# Covering an exposed sheet on a BrnT family toxin

An exposed β-sheet poses two chemical problems for a binder. The backbone groups along its edge need hydrogen-bond partners to replace water, while the nonpolar side chains on its face need a close-fitting cover that also suits the charges nearby. The target here, a bacterial BrnT family toxin, presented such a site to a 65-residue minibinder.

Target sequence: MEFEWDEPRNELNIQKHGVSFLSAARVFDGPVFTVIENRKDYGEIRYISIGKVEVTELYVVYAVRNRRLRIISARRANRNERRKYREIFP

Starting binder: QETLEELLESSEDPKEAFFKFLEYVSENGKSEELYYLYAQIFSEWAEKNGGSEKFKKFRVIVISQ

Folding the sequences together gives this model.
């Protein structure tokens, strides 16, 4: 599984959320639940995965491009998202 | 052109199967009904492979707008 991203966007994501896209990619090394986002206005299908890196649950938005996962944004999961993650992966 | 079931059947690694699923949805998902169908196929394939914890690591949910 290979990843790509826009480096300026990664820098803004770190500044805004304290989460790098490199660390976000690591959620796929453990359990994730994934939502297919069916919004047509993006011109592509987007996915949201909730996963865990060490002790932190992350909310990762991405698409599939060029046989890679293109990371678009990442942040810490909120309380409701963490609760759902723990329900699916107790 | 291979079907989703054929692509998943050729996978031995859950992470590879999950990526093939995402790629298939991106290339073939023309409607919300197809998203639900593909998610169901993936879930059933994962359970058929022994319901192992490694295949359960990749859960898929479709949300309607």
């Amino acid at each position: 599984m290979e990843f790509e991203w826009d480096e300026p966007r990664n820098e803004l994501n770190i500044q805004k959320h304290g989460v790098s896209f490199l660390s976000a990619a690591r959620v796929f090394d453990g359990p994730v639940f994934t939502v297919i986002e069916n919004r047509k206005d993006y011109g592509e299908i987007r996915y949201i995965s909730i996963g865990k890196v060490e002790v932190t649950e992350l909310y990762v938005v991405y698409a599939v491009r060029n046989r890679r996962l293109r990371i678009i944004s990442a942040r810490r999961a909120n309380r409701n998202e963490r609760r759902k993650y723990r329900e699916i992966f107790p | 052109q291979e079907t989703l079931e054929e692509l998943l059947e050729s996978s031995e690694d859950p992470k590879e199967a999950f990526f093939k699923f995402l790629e298939y949805v991106s290339e073939n998902g023309k409607s919300e009904e197809l998203y639900y169908l593909y998610a169901q196929i993936f879930s059933e394939w994962a359970e058929k492979n022994g319901g192992s914890e490694k295949f359960k690591k990749f859960r898929v949910i479709v949300i309607s707008q």

In the starting model, the binder's only strand paired with the target's edge from Val32 to Ile36, and its second helix lay across target Phe28, Tyr47, Tyr62 and Leu69. All structures and effects on binding described here were computed, not measured. Each mutant was compared with the parent sequence, meaning the best design up to that point.

## The strand and its flanks

Arg59Lys was predicted to be neutral and was not kept. Lysine preserved this strand position's backbone hydrogen bonds to target Val32 and Thr34 and still rested against Phe33 and Ile88. It lost arginine's contact with target Phe89 at no apparent cost.

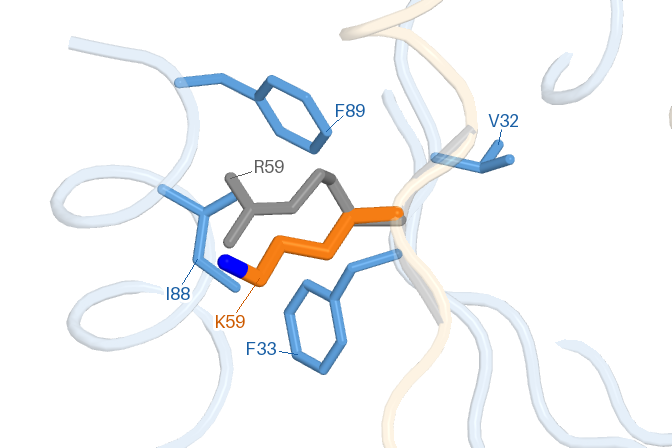
Arg59Lys, with the old side chain in gray, the new one in orange, and target Val32, Phe33, Ile88 and Phe89 in blue. Throughout, dashed lines are the polar contacts of just the one model drawn; a bond that most other predictions lack is treated as absent in the text.

Gln65Arg also left predicted binding about where it was. The terminal glutamine had touched target Asn38 and Arg39, whereas arginine formed a salt bridge with target Glu37 but sat near the positive charge of Arg39. Attraction and repulsion may have cancelled, and the parent sequence stood.

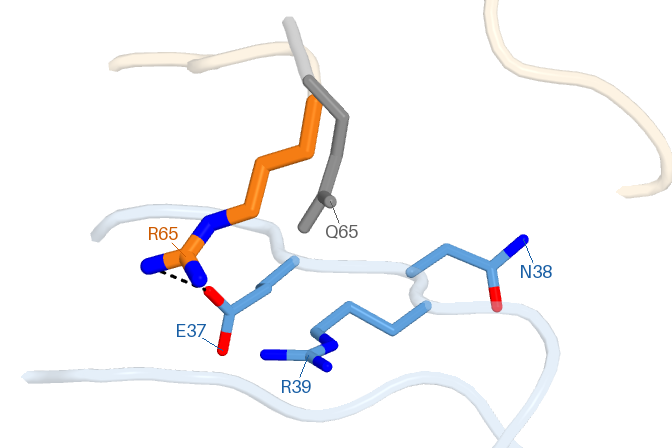
Gln65Arg beside target Glu37, Asn38 and Arg39.

The mutant Lys30Asp/Glu32Asn/Ile61Ala came out level in the prediction and was set aside. Binder position 30 had no consistent partner, and position 32 only grazed target Asn38 with either residue. Ala61 kept isoleucine's contact with target Phe33 and its backbone bonds to Thr34 and Ile36, suggesting that the pairing did not need a bulky side chain here.

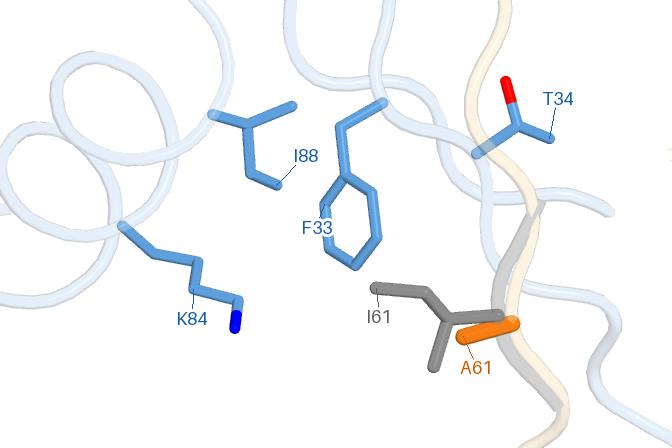
Ile61Ala with target Phe33, Thr34, Lys84 and Ile88.

## The helices over the sheet

Tyr35Ile, in the third helix, was predicted to improve binding, and this mutant became the parent sequence. Isoleucine met the same target residues as tyrosine: Ile36, Asn38 and Ile45. Nearby, binder Phe19 traded target Arg67 and Arg68 for Met1 and Phe28, binder Leu22 gained target Val64, and binder Lys15 lost target Met1. Those shifts had also appeared in the preceding neutral mutant, so they were an unlikely explanation. A compact aliphatic group may simply have fitted the target's two isoleucines better.

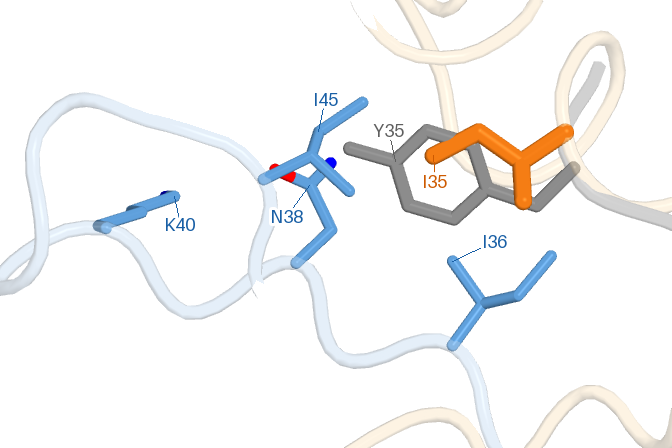
Tyr35Ile among target Ile36, Asn38, Lys40 and Ile45.

Glu23Met made no appreciable difference to the prediction and was dropped. Glutamate, on the second helix, had lain against target Arg67 and hydrogen-bonded to its backbone. Methionine gave up that bond but touched both Arg67 and Val64 of the target, perhaps an even exchange of polar for nonpolar contact.

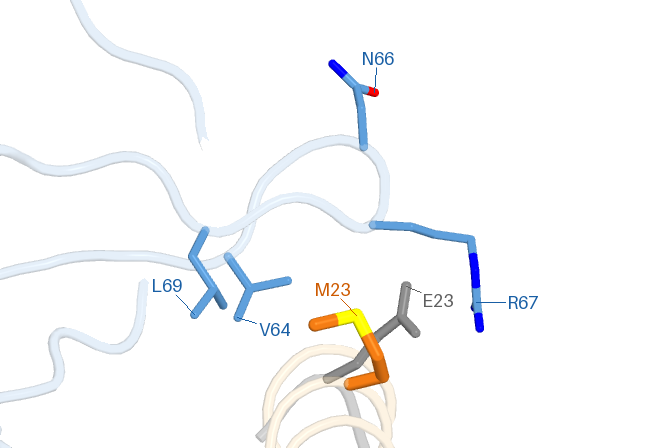
Glu23Met near target Val64, Asn66, Arg67 and Leu69.

Phe21Ala/Leu22Ala/Glu23Asp was predicted to bind far worse and was rejected. In the parent sequence, Phe21 had covered target Ile36, Leu22 had nestled against target Tyr47, Tyr62 and Val64, and Glu23 had engaged target Arg67. The mutant could not be placed reliably, so there were no new contacts to read. Stripping two large hydrophobic groups from the helix was a plausible cause, although the three changes could not be separated.

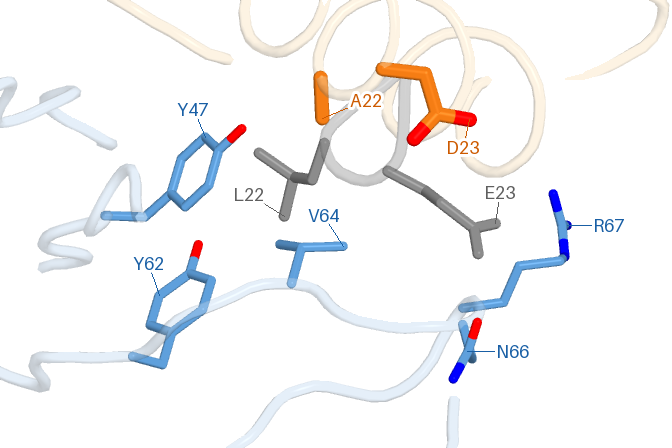
Leu22Ala and Glu23Asp with target Tyr47, Tyr62, Val64 and Arg67.

Glu23Val/Lys57Asn/Ile61Ala came out ahead in the prediction, and all three changes were carried forward. Val23 still leaned on target Arg67, without glutamate's hydrogen bond. Asn57 preserved the contacts with target Pro31 and Val32, and Ala61 those with target Phe33, Thr34 and Ile36. Among other adjustments, binder Leu22 exchanged target Val64 for Leu69, and binder Phe19 exchanged target Phe28 for Arg67. These contacts did not clearly explain the gain, and no single change could take the credit.

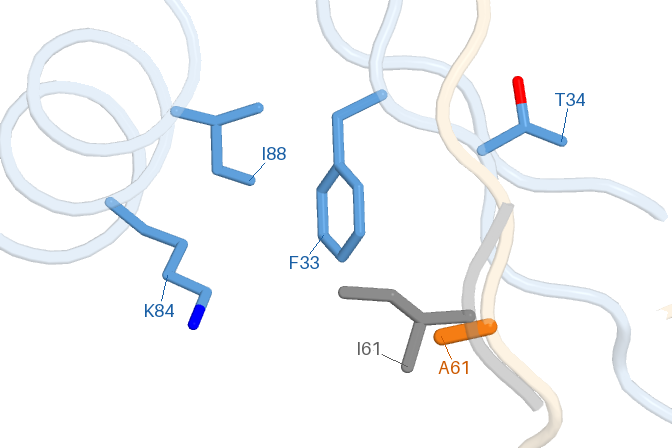
Ile61Ala shown against target Phe33, Thr34, Lys84 and Ile88.

Phe21Gln was predicted to be severely deleterious, so phenylalanine stayed. Its ring had rested on target Ile36, and with glutamine the model found no dependable arrangement of the complex. This single change pointed to a need for hydrophobic bulk at position 21, whether to cover the target, to support the binder's own fold, or both.

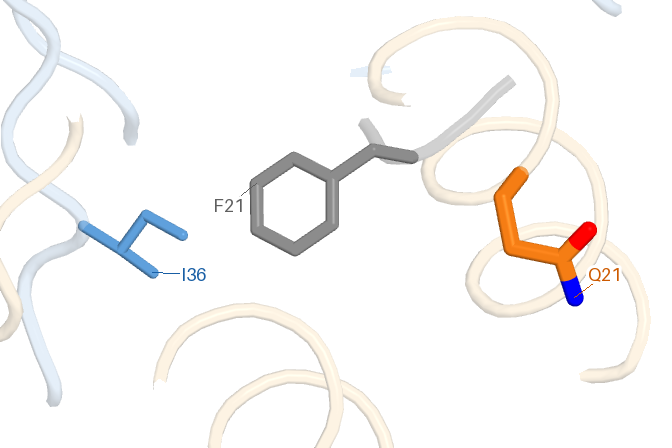
Phe21Gln next to target Ile36.

With Phe19Met, predicted binding was essentially unchanged, and the parent sequence was retained. Methionine reproduced the ring's contacts with target Met1, Arg67 and Leu69 and added Arg68. A flexible nonpolar chain apparently served as well as an aromatic one here.

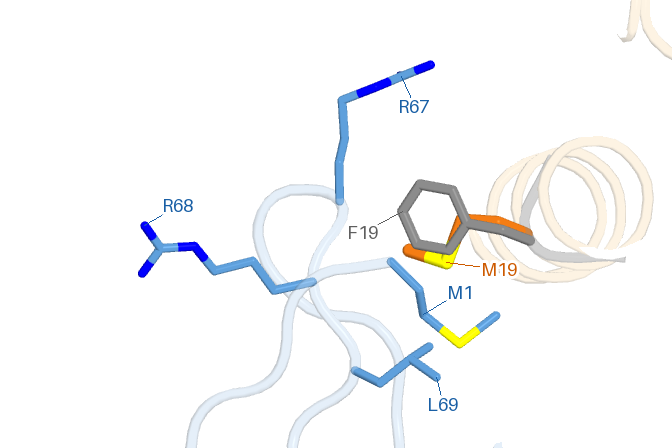
Phe19Met with target Met1, Arg67, Arg68 and Leu69.

## The entry to the strand and the tyrosine patch

Leu22Gln/Asn57Asp/Arg59Gln was predicted to impair binding and was discarded. Gln22 stayed against target Tyr47 and Tyr62 and hydrogen-bonded to the latter, but lost leucine's contact with Leu69. Target Tyr47 also lost its contact with binder Val25 and its bond to the backbone of binder Ser26. Asp57 and Gln59 kept their predecessors' partners. A polar amide may have unsettled the helix's packing, though the more negative charge at the strand entry could also have contributed.

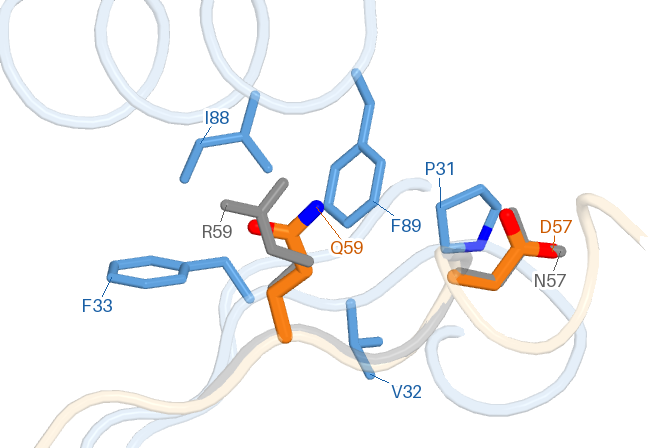
Arg59Gln and Asn57Asp with target Pro31, Val32, Phe33, Ile88 and Phe89.

Asn57His came out even in the prediction and was not adopted. Histidine, like asparagine, sat against target Pro31 and made a main-chain hydrogen bond to Val32, an interaction available to many residue types.

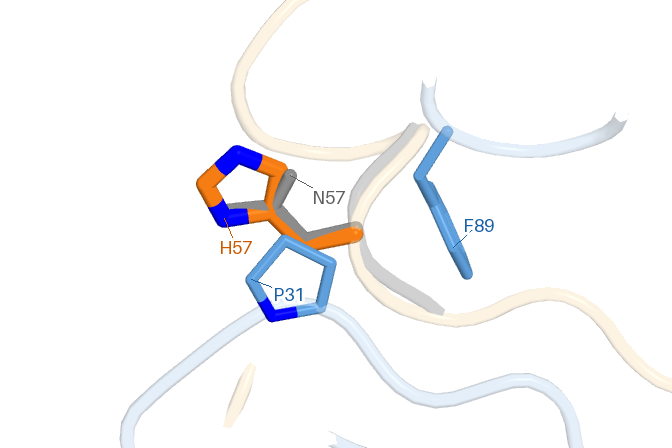
Asn57His near target Pro31 and Phe89.

Ser11Ala/Glu32Tyr/Asn57Arg was likewise predicted to be neutral and went no further. Binder position 11 made no persistent contact, and Tyr32 merely brushed target Asn38, as glutamate had. Arg57 kept the existing contacts and added a hydrogen bond to the backbone of target Asp29, with no evident benefit to the mutant as a whole.

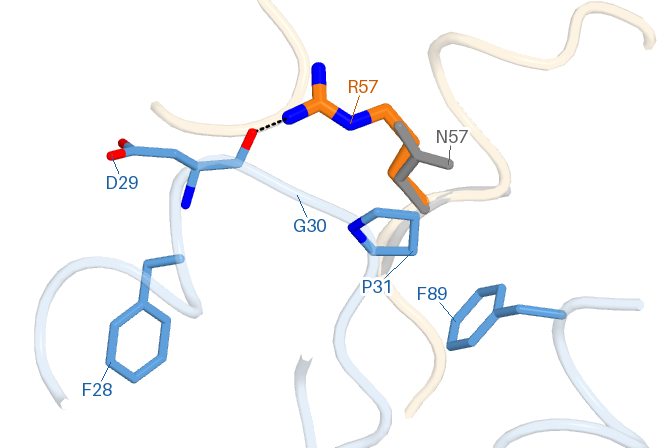
Asn57Arg with target Phe28, Asp29, Gly30, Pro31 and Phe89.

Ser26Ala was predicted to bind about as well as the parent sequence, which stayed in place. Removing the hydroxyl cost a hydrogen bond to target Tyr47, but the backbone bond to that tyrosine and the contact with target Val64 survived. The hydroxyl therefore seemed dispensable.

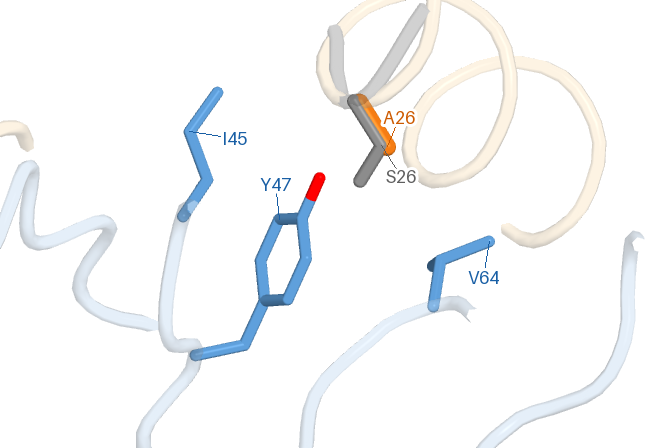
Ser26Ala beside target Ile45, Tyr47 and Val64.

## The rim of the interface

Ile63Lys was predicted to be beneficial and entered the parent sequence. In the loop just beyond the strand, isoleucine had touched target Val35. Lysine kept the backbone bond to target Ile36 but lay along Glu37 and formed a salt bridge with it, while binder Val62 lost contact with target Ile36. Pairing with the carboxylate probably outweighed the lost packing, and unlike the earlier Arg65, this lysine showed no close approach to target Arg39.

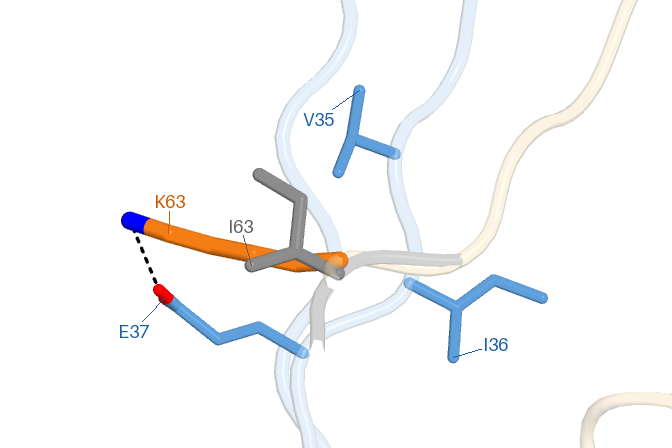
Ile63Lys with target Val35, Ile36 and Glu37.

Arg59Lys, in this new background, again left the prediction much the same and was not retained. The backbone bonds to target Val32 and Thr34 held, as did the contact with Ile88, while target Phe33 replaced Phe89 as a packing partner.

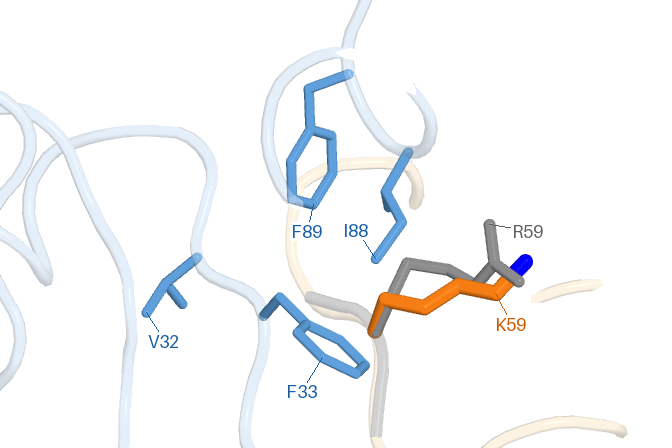
Arg59Lys among target Val32, Phe33, Ile88 and Phe89.

Val23Glu/Ser26Trp/Arg59Ala came out behind in the prediction and was rejected. Glu23 gained a salt bridge with target Arg67, and Trp26 still touched target Val64 but lacked serine's side-chain bond to Tyr47. Ala59 kept the strand pairing yet no longer reached target Ile88 or Phe89. That lost packing, the bulk of tryptophan or the removal of valine could each have mattered, and the new salt bridge did not compensate.

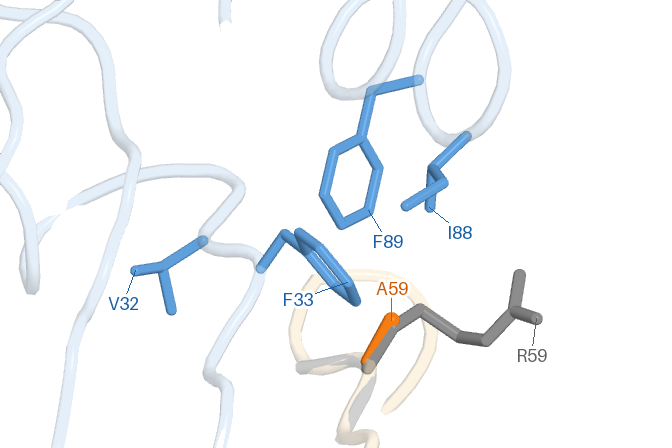
Arg59Ala with target Val32, Phe33, Ile88 and Phe89.

## The interface as a whole

The best design carried Glu23Val/Tyr35Ile/Lys57Asn/Ile61Ala/Ile63Lys. It was predicted to bind far better than the starting binder, and its interface was modelled with confidence.

Final binder: QETLEELLESSEDPKEAFFKFLVYVSENGKSEELIYLYAQIFSEWAEKNGGSEKFKNFRVAVKSQ

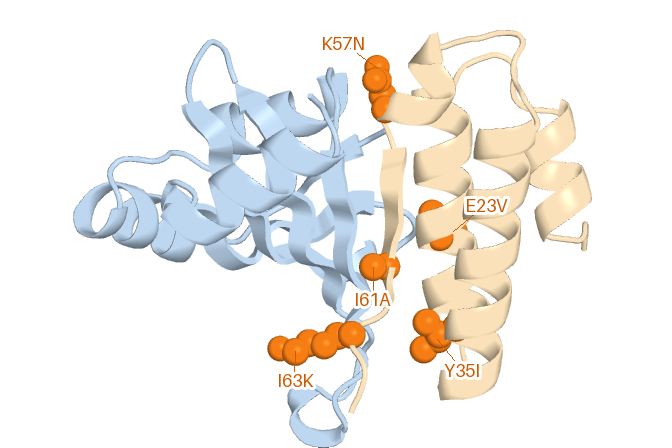
The final complex, with the target in pale blue, the binder in pale orange and the side chains that differ from the start as orange spheres.

The predictions favored a binder that paired with the target's edge at Val32, Thr34 and Ile36, through the backbone of binder positions 57, 59, 61 and 63. Position 57 accepted asparagine, histidine or arginine, and alanine sufficed at 61. At 59, arginine and lysine served equally, both being long enough to reach target Ile88.

Over the sheet, they favored hydrophobic side chains: Phe21 on target Ile36, isoleucine rather than tyrosine at 35, Leu22 against target Tyr47 and Tyr62, and phenylalanine or methionine at 19. Valine suited position 23, and either serine or alanine suited 26. At the rim, they favored Lys63 opposite target Glu37. Binder Lys15 and Glu27 also paired with target Asp29 and Arg67, respectively, and binder Phe18 covered target Phe28, though these three positions were never varied.

The clearest thing to avoid was a polar replacement for Phe21. Shrinking Leu22 or making it polar, placing tryptophan at 26 or aspartate at 23 or 57, and removing the long basic side chain at 59 were also suspect, but only as parts of combined changes. An added hydrogen bond or salt bridge was no guarantee of better predicted binding.